# Redesigning a minibinder against a RES domain-containing protein

The target is a RES domain-containing protein from Betaproteobacteria.

Target sequence: MTVALWRIATDTPQWSADDLTGKGAASRGSRWNHPGEALTFAATSVSLAAWETRAHIGQIAGKLPWNRFLVRIDVPDAVWAARRVLQRPVSVGWDAIPEGMVSRALGSAWLGSAASALLVVPSVIIDEEDNVLINPAHADAVALTATKVRRFVYDHRV

Starting binder sequence: SLKKKIKKAKKEFDKLFPKLQKFQDKLGDVGLALLQMDPKDVRRMRKAAKVVADAGDEKYQNMMEDLDWWEEQQ

All structures and effects on binding described here are computed predictions, untested by experiment.

## Round 1: Gln24Glu and Lys26Ile

Both replacements fall in a binder loop, where Gln24 rests against target Trp15 and Lys26 grazes target Arg28. The variant is a better predicted binder than the starting design and becomes the reference, the design on which further replacements are made and judged.

Glu24 and Ile26 keep the same partners, while binder Val30 eases away from target Trp15. Less positive charge near target Arg28 may help, although neither replacement is tested alone.

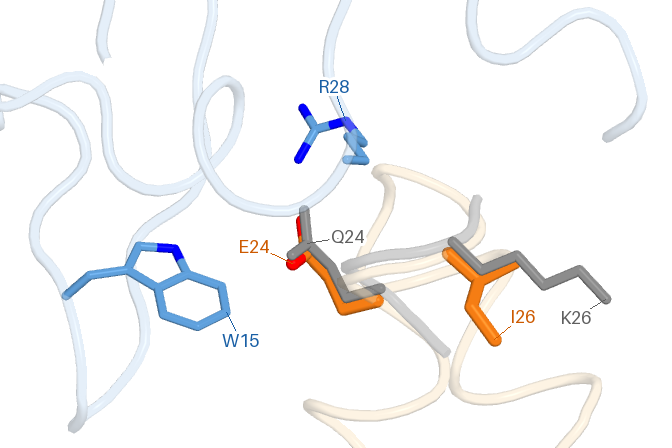
Gln24Glu and Lys26Ile beside target Trp15 and Arg28, with old side chains in gray, new ones in orange and target residues in blue. Dashes in these pictures mark polar contacts in a single prediction; the text follows the consensus of the predictions, so the two can differ.

## Round 2: Trp69Leu

Trp69, in binder helix 4, lies against target Ile60, Leu64 and Pro65 and hydrogen-bonds to the backbone of target Lys63. With leucine here, the design is expected to be a weaker binder, and the reference stands.

Leu69 touches target Ile60, Lys63 and Pro65, but its side chain cannot donate a hydrogen bond. Tryptophan probably suits this patch by combining a broad nonpolar face with a ring NH.

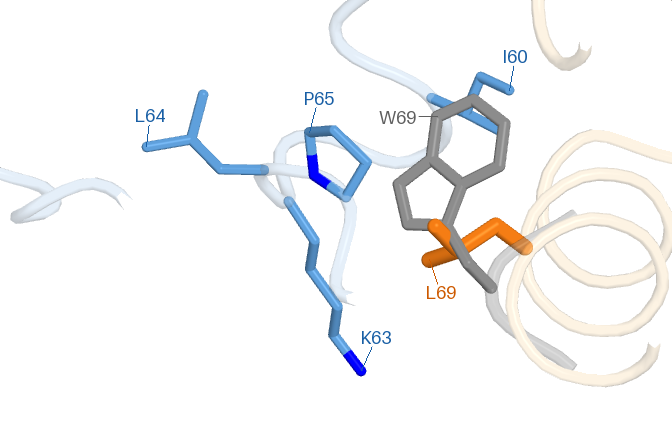
Trp69Leu with target Ile60, Lys63, Leu64 and Pro65.

## Round 3: Met63Arg and Glu65Arg

In helix 4, binder Met63 covers target Thr12 and Pro13, and Glu65 leans on target Trp66. The two arginines are predicted to destabilize the complex greatly and are dropped.

Arg63 hydrogen-bonds to target Gln14 but leaves Pro13, and binder helix 1 loses contacts in the same area. Arg65 brings its charge close to target Arg151. Disturbed packing and repulsion could both contribute.

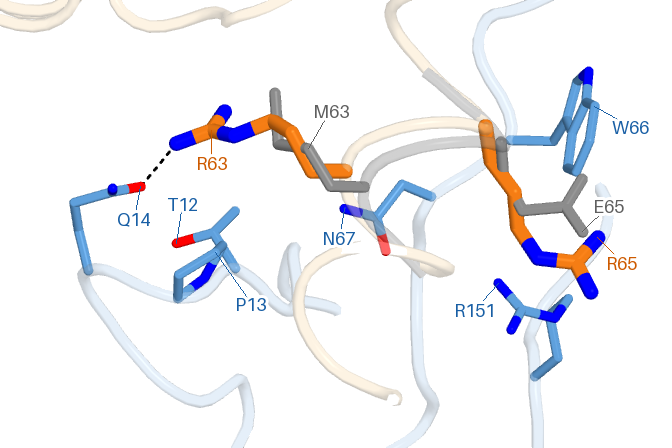
Met63Arg and Glu65Arg with target Thr12, Pro13, Gln14, Trp66 and Arg151.

## Round 4: Gly28Leu

Binder Gly28 makes a backbone hydrogen bond from the loop to target His56. The leucine variant is a poorer predicted binder, so glycine stays.

Leu28 packs against that histidine without the hydrogen bond, and binder Asp66 loses its salt bridge to target Arg68. The loop may need a backbone shape that glycine adopts more easily.

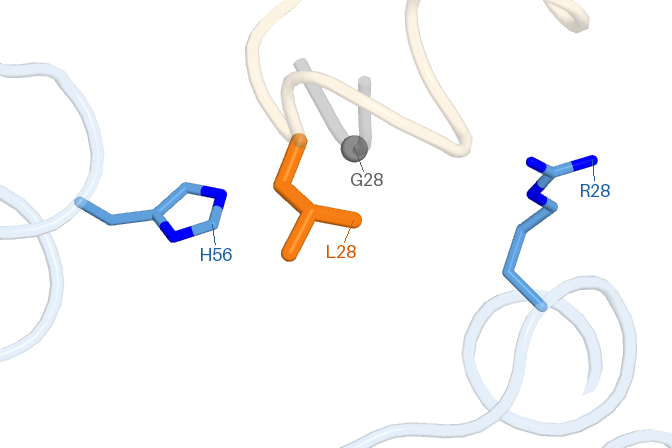
Gly28Leu near target Arg28 and His56.

## Round 5: Gly31Tyr and Asp66Gln

Gly31, in binder helix 2, brushes target Pro65 and Arg68. Asp66, in helix 4, hydrogen-bonds to target Asn67 and forms a salt bridge with Arg68. The double variant is expected to be a much weaker binder and is set aside.

Its placement on the target is too uncertain to assign contacts. Crowding by tyrosine and loss of the aspartate's charge are both plausible causes.

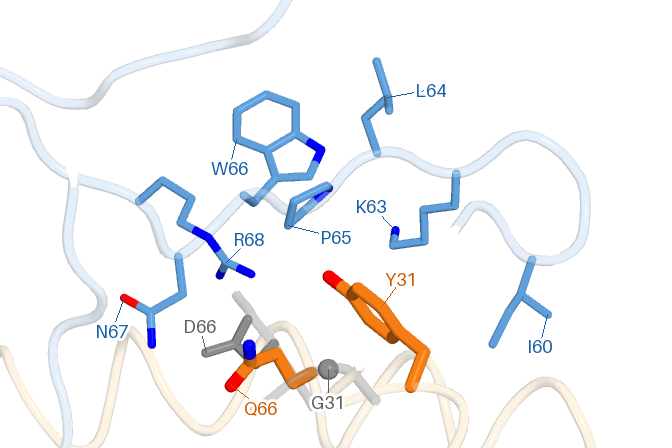
Gly31Tyr and Asp66Gln with target Pro65, Asn67, Arg68 and nearby residues.

## Round 6: Phe13Ser and Val30Leu

Binder Phe13, in helix 1, sits on target Pro13, while Val30, in helix 2, lightly touches target Thr10, Thr12 and Trp15. The replacements are predicted to destabilize the complex and are not kept.

Leu30 settles against target Thr10 and Trp15, but Ser13 has no lasting contact, and binder Met63 leaves target Thr12. Aromatic rings pack well against proline, so losing one may outweigh anything the leucine adds.

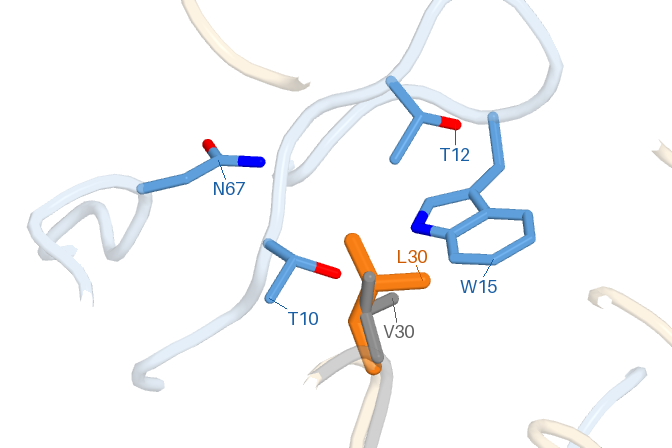
Val30Leu with target Thr10, Thr12 and Trp15.

## Round 7: Glu24Val and Glu65Phe

Binder Glu24 rests on target Trp15, and Glu65 on target Trp66. Replacing both leaves predicted binding about the same, and the reference is retained.

Val24 only skims target Trp15 and Arg28, while binder Val30 regains its packing on that tryptophan. Phe65 spreads across target Trp66, Asn67 and Arg151. A loss at one site may offset a gain at the other, or both may be neutral.

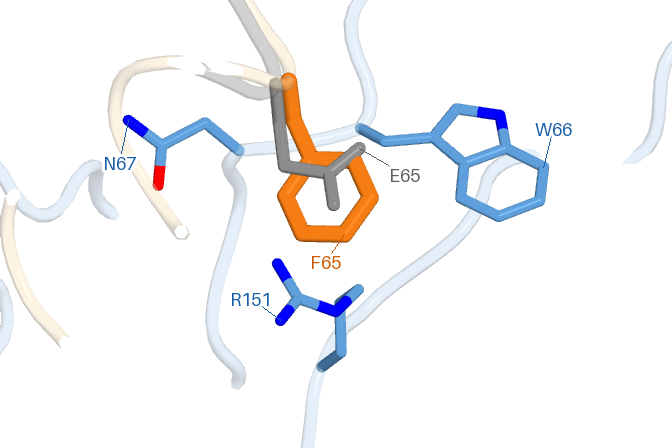
Glu65Phe with target Trp66, Asn67 and Arg151.

## Round 8: Asn62Pro

From helix 4, binder Asn62 hydrogen-bonds to target Asp11 and Arg151, packs against Asp11 and Phe69, and makes a backbone hydrogen bond to Asn67. Proline gives a poorer predicted binder and is rejected.

Pro62 preserves the packing and the backbone bond but loses the side-chain hydrogen bonds. That loss is a likely cause, perhaps compounded by proline's tendency to distort helices.

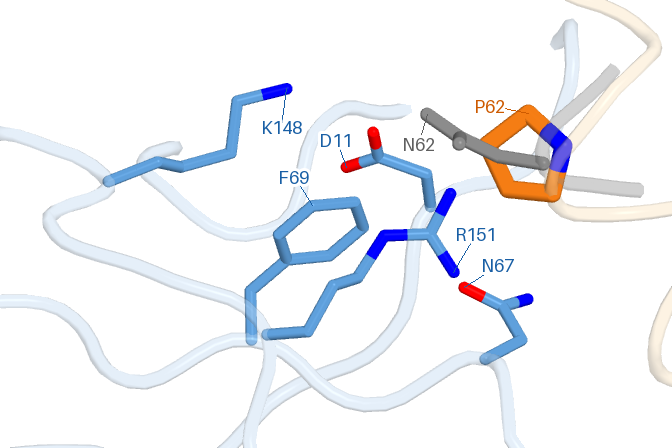
Asn62Pro among target Asp11, Asn67, Phe69 and Arg151.

## Round 9: Met63Asn

Binder Met63, which lies over target Thr12 and Pro13, is now replaced alone. The result is expected to be a far weaker binder, so methionine remains.

Asn63 reaches only target Pro13. Such a large effect from a modest contact change suggests that this site needs a long nonpolar side chain and accommodates a short polar amide badly.

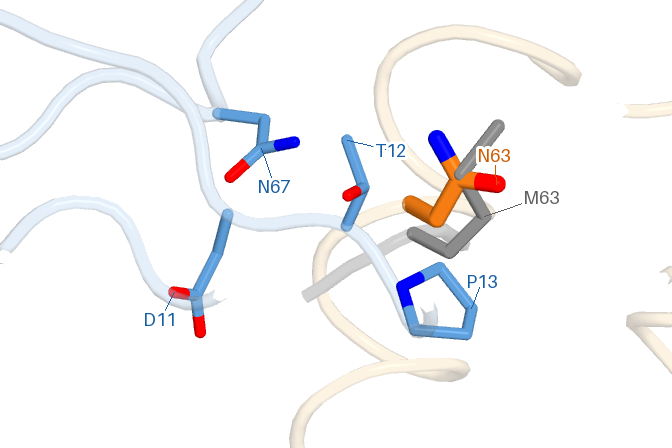
Met63Asn with target Asp11, Thr12 and Pro13.

## Round 10: Asp29Pro

Binder Asp29, in the loop just before helix 2, forms a salt bridge with target Arg68. Proline is predicted to stabilize the complex, and this variant becomes the reference.

Pro29 nestles against target Ile57, Pro65 and Arg68. The loop also changes partners: binder Asp25 moves its hydrogen bond from target Ser27 to His56, binder Leu27 and Gly28 lose their backbone bonds to that histidine, and binder Ile26 meets target Ala25. Nonpolar packing and a stiffer loop probably repay the lost polar contacts.

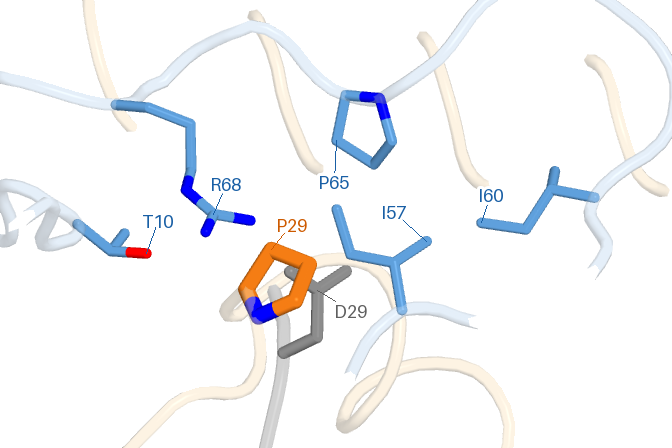
Asp29Pro with target Ile57, Pro65 and Arg68.

## Round 11: Glu24Ile and Glu65Asp

In the new reference, binder Glu24 touches target Trp15, and Glu65 both packs against and hydrogen-bonds to target Trp66. The variant is a much poorer predicted binder and is discarded.

Each new residue still touches its tryptophan, but Asp65 lacks the hydrogen bond. The binder shifts, and its loop loses contacts with target His56 and Ala25. Aspartate may be too short, though Ile24 could share responsibility.

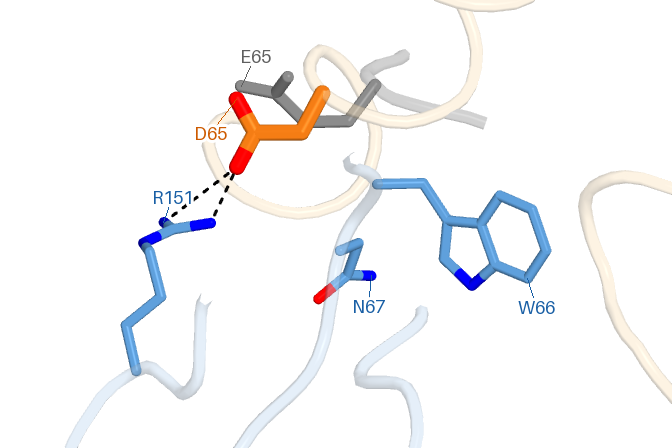
Glu65Asp beside target Trp66, Asn67 and Arg151.

## Round 12: Met63Glu and Glu65Met

These replacements exchange binder Met63, on target Thr12 and Pro13, with Glu65, on target Trp66. The swap is predicted to destabilize the complex severely and is not adopted.

No reliable bound arrangement emerges. A charge at position 63 is a reasonable suspect, given the earlier polar replacements there, but its effect cannot be separated from that of Met65.

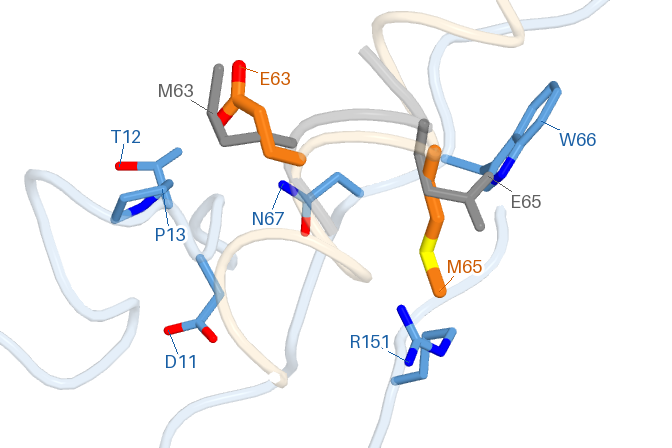
Met63Glu and Glu65Met with target Thr12, Pro13 and Trp66.

## Round 13: Phe23Arg and Glu65Asp

Binder Phe23, in helix 1, makes a backbone hydrogen bond to target Arg28, while Glu65 bonds to target Trp66. This variant is expected to be a much weaker binder, leaving the reference unchanged.

Arg23 sits against the like-charged target Arg28, and the binder loop again loses contacts with target His56 and Ala25. Asp65 trades its hydrogen bond for a salt bridge to target Arg151, which apparently cannot compensate.

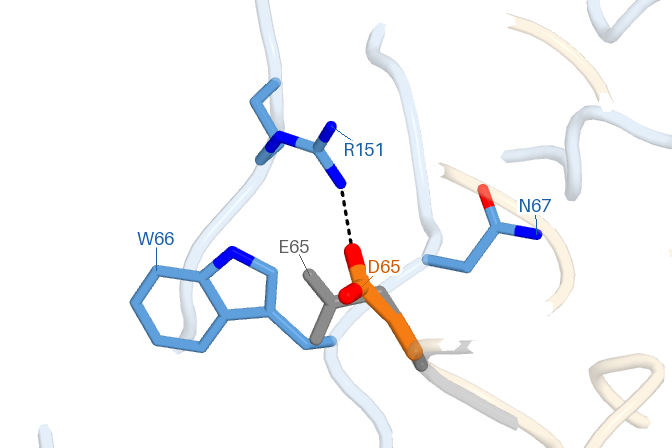
Glu65Asp with target Trp66, Asn67 and Arg151.

## Round 14: Lys59Arg and Asp66Gln

In helix 4, binder Lys59 stretches along target Asp11, Thr12, Pro13 and Ser16, and Asp66 hydrogen-bonds to target Asn67. The pair yields a far poorer predicted binder and is dropped.

The modeled complex is too uncertain to interpret. Asp66Gln also appears in round 5, which casts suspicion on it, but arginine's broader tip might also fit poorly at position 59.

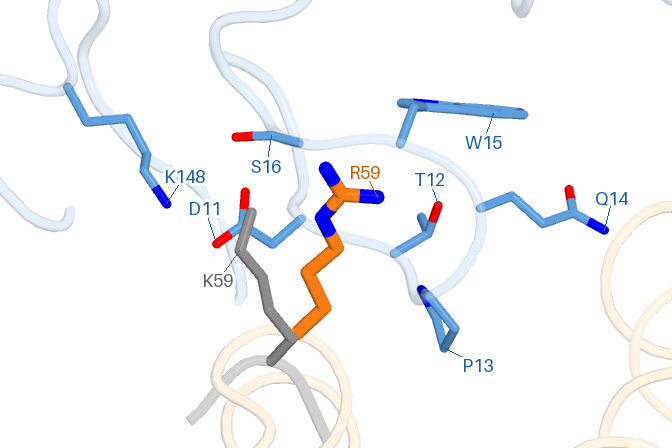
Lys59Arg with target Asp11, Thr12, Pro13 and Ser16.

## Round 15: Glu65Phe

Binder Glu65, hydrogen-bonded to target Trp66, now becomes phenylalanine with no accompanying change. The replacement is predicted to destabilize the complex greatly, and the reference stands.

Phe65 lies against target Trp66 and Arg151 without the hydrogen bond. Binder Pro29 leaves target Pro65, and binder Val30 loses a backbone bond to target Thr10. These losses seem to outweigh new polar contacts with target Arg7 and Arg68. The neutral result in round 7 involves a different reference and a second replacement.

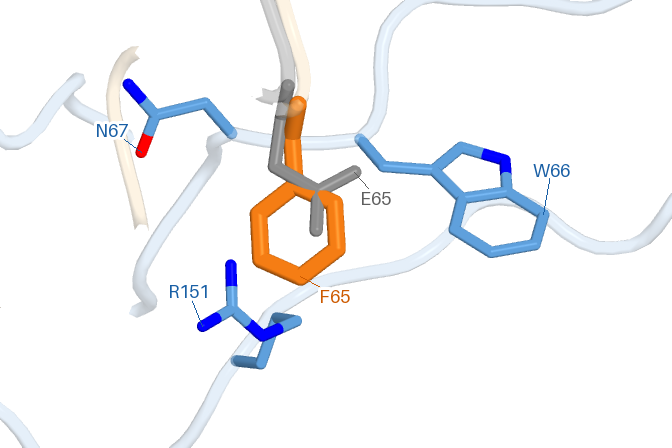
Glu65Phe near target Trp66, Asn67 and Arg151.

## Round 16: Gly31Ala

Gly31, in binder helix 2, has no persistent target contact in the reference. With alanine, the design is expected to be a far weaker binder, so glycine is kept.

Ala31 makes no lasting contact either, but the binder shifts, separating its Glu24 from target Trp15 and its Asp25 from target His56. There may be no room here for even a methyl group.

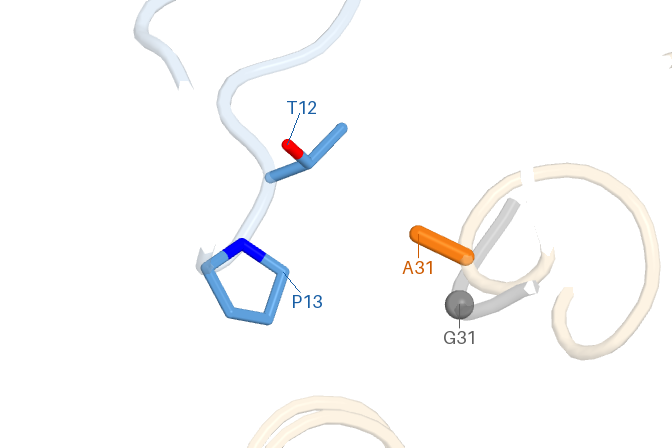
Gly31Ala with target Thr12 and Pro13, the old binder superimposed on the new pose.

## Round 17: Lys59Thr

Binder Lys59, which spans target Asp11, Thr12, Pro13 and Ser16, is replaced alone. The threonine variant is a much poorer predicted binder and is set aside.

It cannot be placed on the target with confidence. Short, branched threonine probably lacks the reach of lysine and may also weaken the helix.

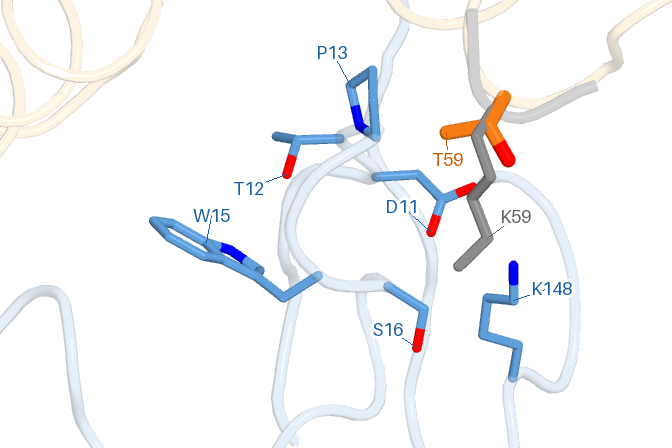
Lys59Thr with target Asp11, Thr12, Pro13 and Ser16.

## Round 18: Glu65Phe and Leu67Phe

Binder Glu65 bonds to target Trp66, whereas Leu67, also in helix 4, has no regular partner on the target. Together, the phenylalanines are predicted to stabilize the complex, and the variant becomes the reference.

Phe65 meets target Trp66 and Arg151, and Phe67 stays off the interface. Binder Phe17 and Glu24 lose their packing on target Thr12 and Trp15, respectively, so the contacts do not explain the gain. Comparison with round 15 shows that Leu67Phe makes the difference when Phe65 is present, perhaps through packing within the binder.

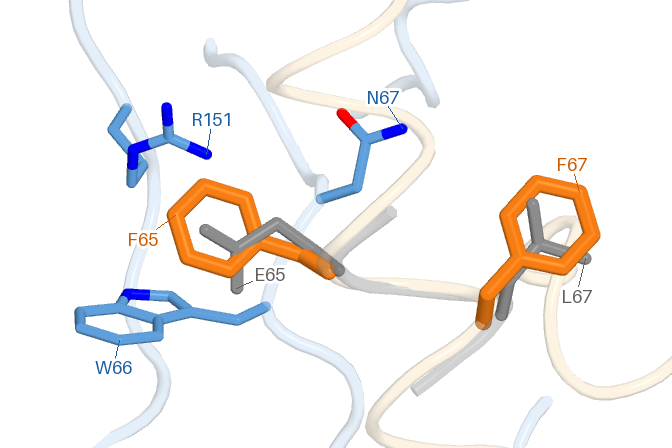
Glu65Phe and Leu67Phe with target Trp66, Asn67 and Arg151.

## Round 19: Gln61Lys

Gln61, in binder helix 4, makes no sustained contact with the target. Lysine leaves the predicted stability of the complex essentially unchanged and is not carried forward.

Lys61 finds no partner either, probably because this position faces solvent, where either polar side chain is comfortable.

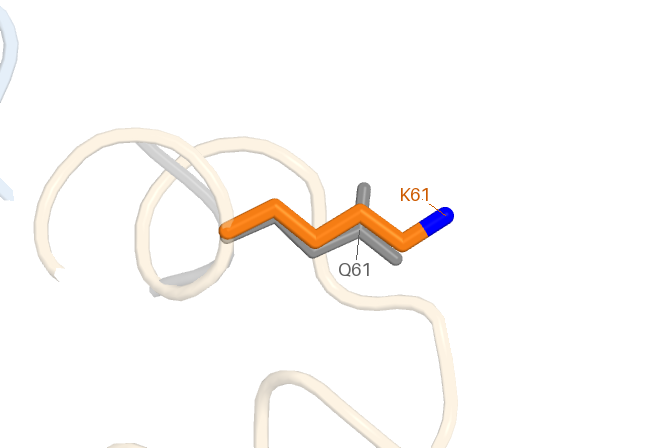
Gln61Lys, with no target residue close enough to be drawn.

## The resulting design

The best design overall comes from round 18 and carries Gln24Glu, Lys26Ile, Asp29Pro, Glu65Phe and Leu67Phe. It is a far better predicted binder than the starting design, and its interface is modeled with confidence.

Final binder sequence: SLKKKIKKAKKEFDKLFPKLQKFEDILGPVGLALLQMDPKDVRRMRKAAKVVADAGDEKYQNMMFDFDWWEEQQ

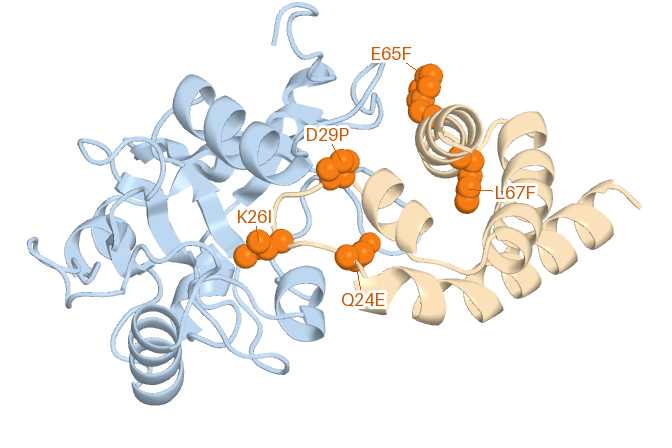
The final complex, with the target in pale blue, the binder in pale orange and side chains that differ from the start as orange spheres.

## What this target wants from a binder

The predictions favor aromatic or long side chains over the target loop from Asp11 to Ser16, supplied by binder Phe13, Phe17, Lys59 and Met63. Along helix 4, they also favor side chains that combine packing with hydrogen bonds: Asn62 to target Asp11 and Arg151, Trp69 to the backbone of target Lys63, and probably Asp66 to target Asn67.

In the binder loop, the favored pattern is Glu24 together with Ile26, glycine at 28 and proline at 29. Binder Ile26 and Leu27 both end up against target Phe41, while Asp25 holds target His56. Phenylalanine at binder position 65 depends on context and improves predicted binding only in the variant that also has Phe67.

The predictions argue against a polar residue at binder position 63, shorter side chains at 59 or 69, proline at 62 and added bulk at 28 or 31. Less certainly, because the evidence comes from paired replacements, they also disfavor aspartate at 65 and positive charge beside target Arg28 or Arg151.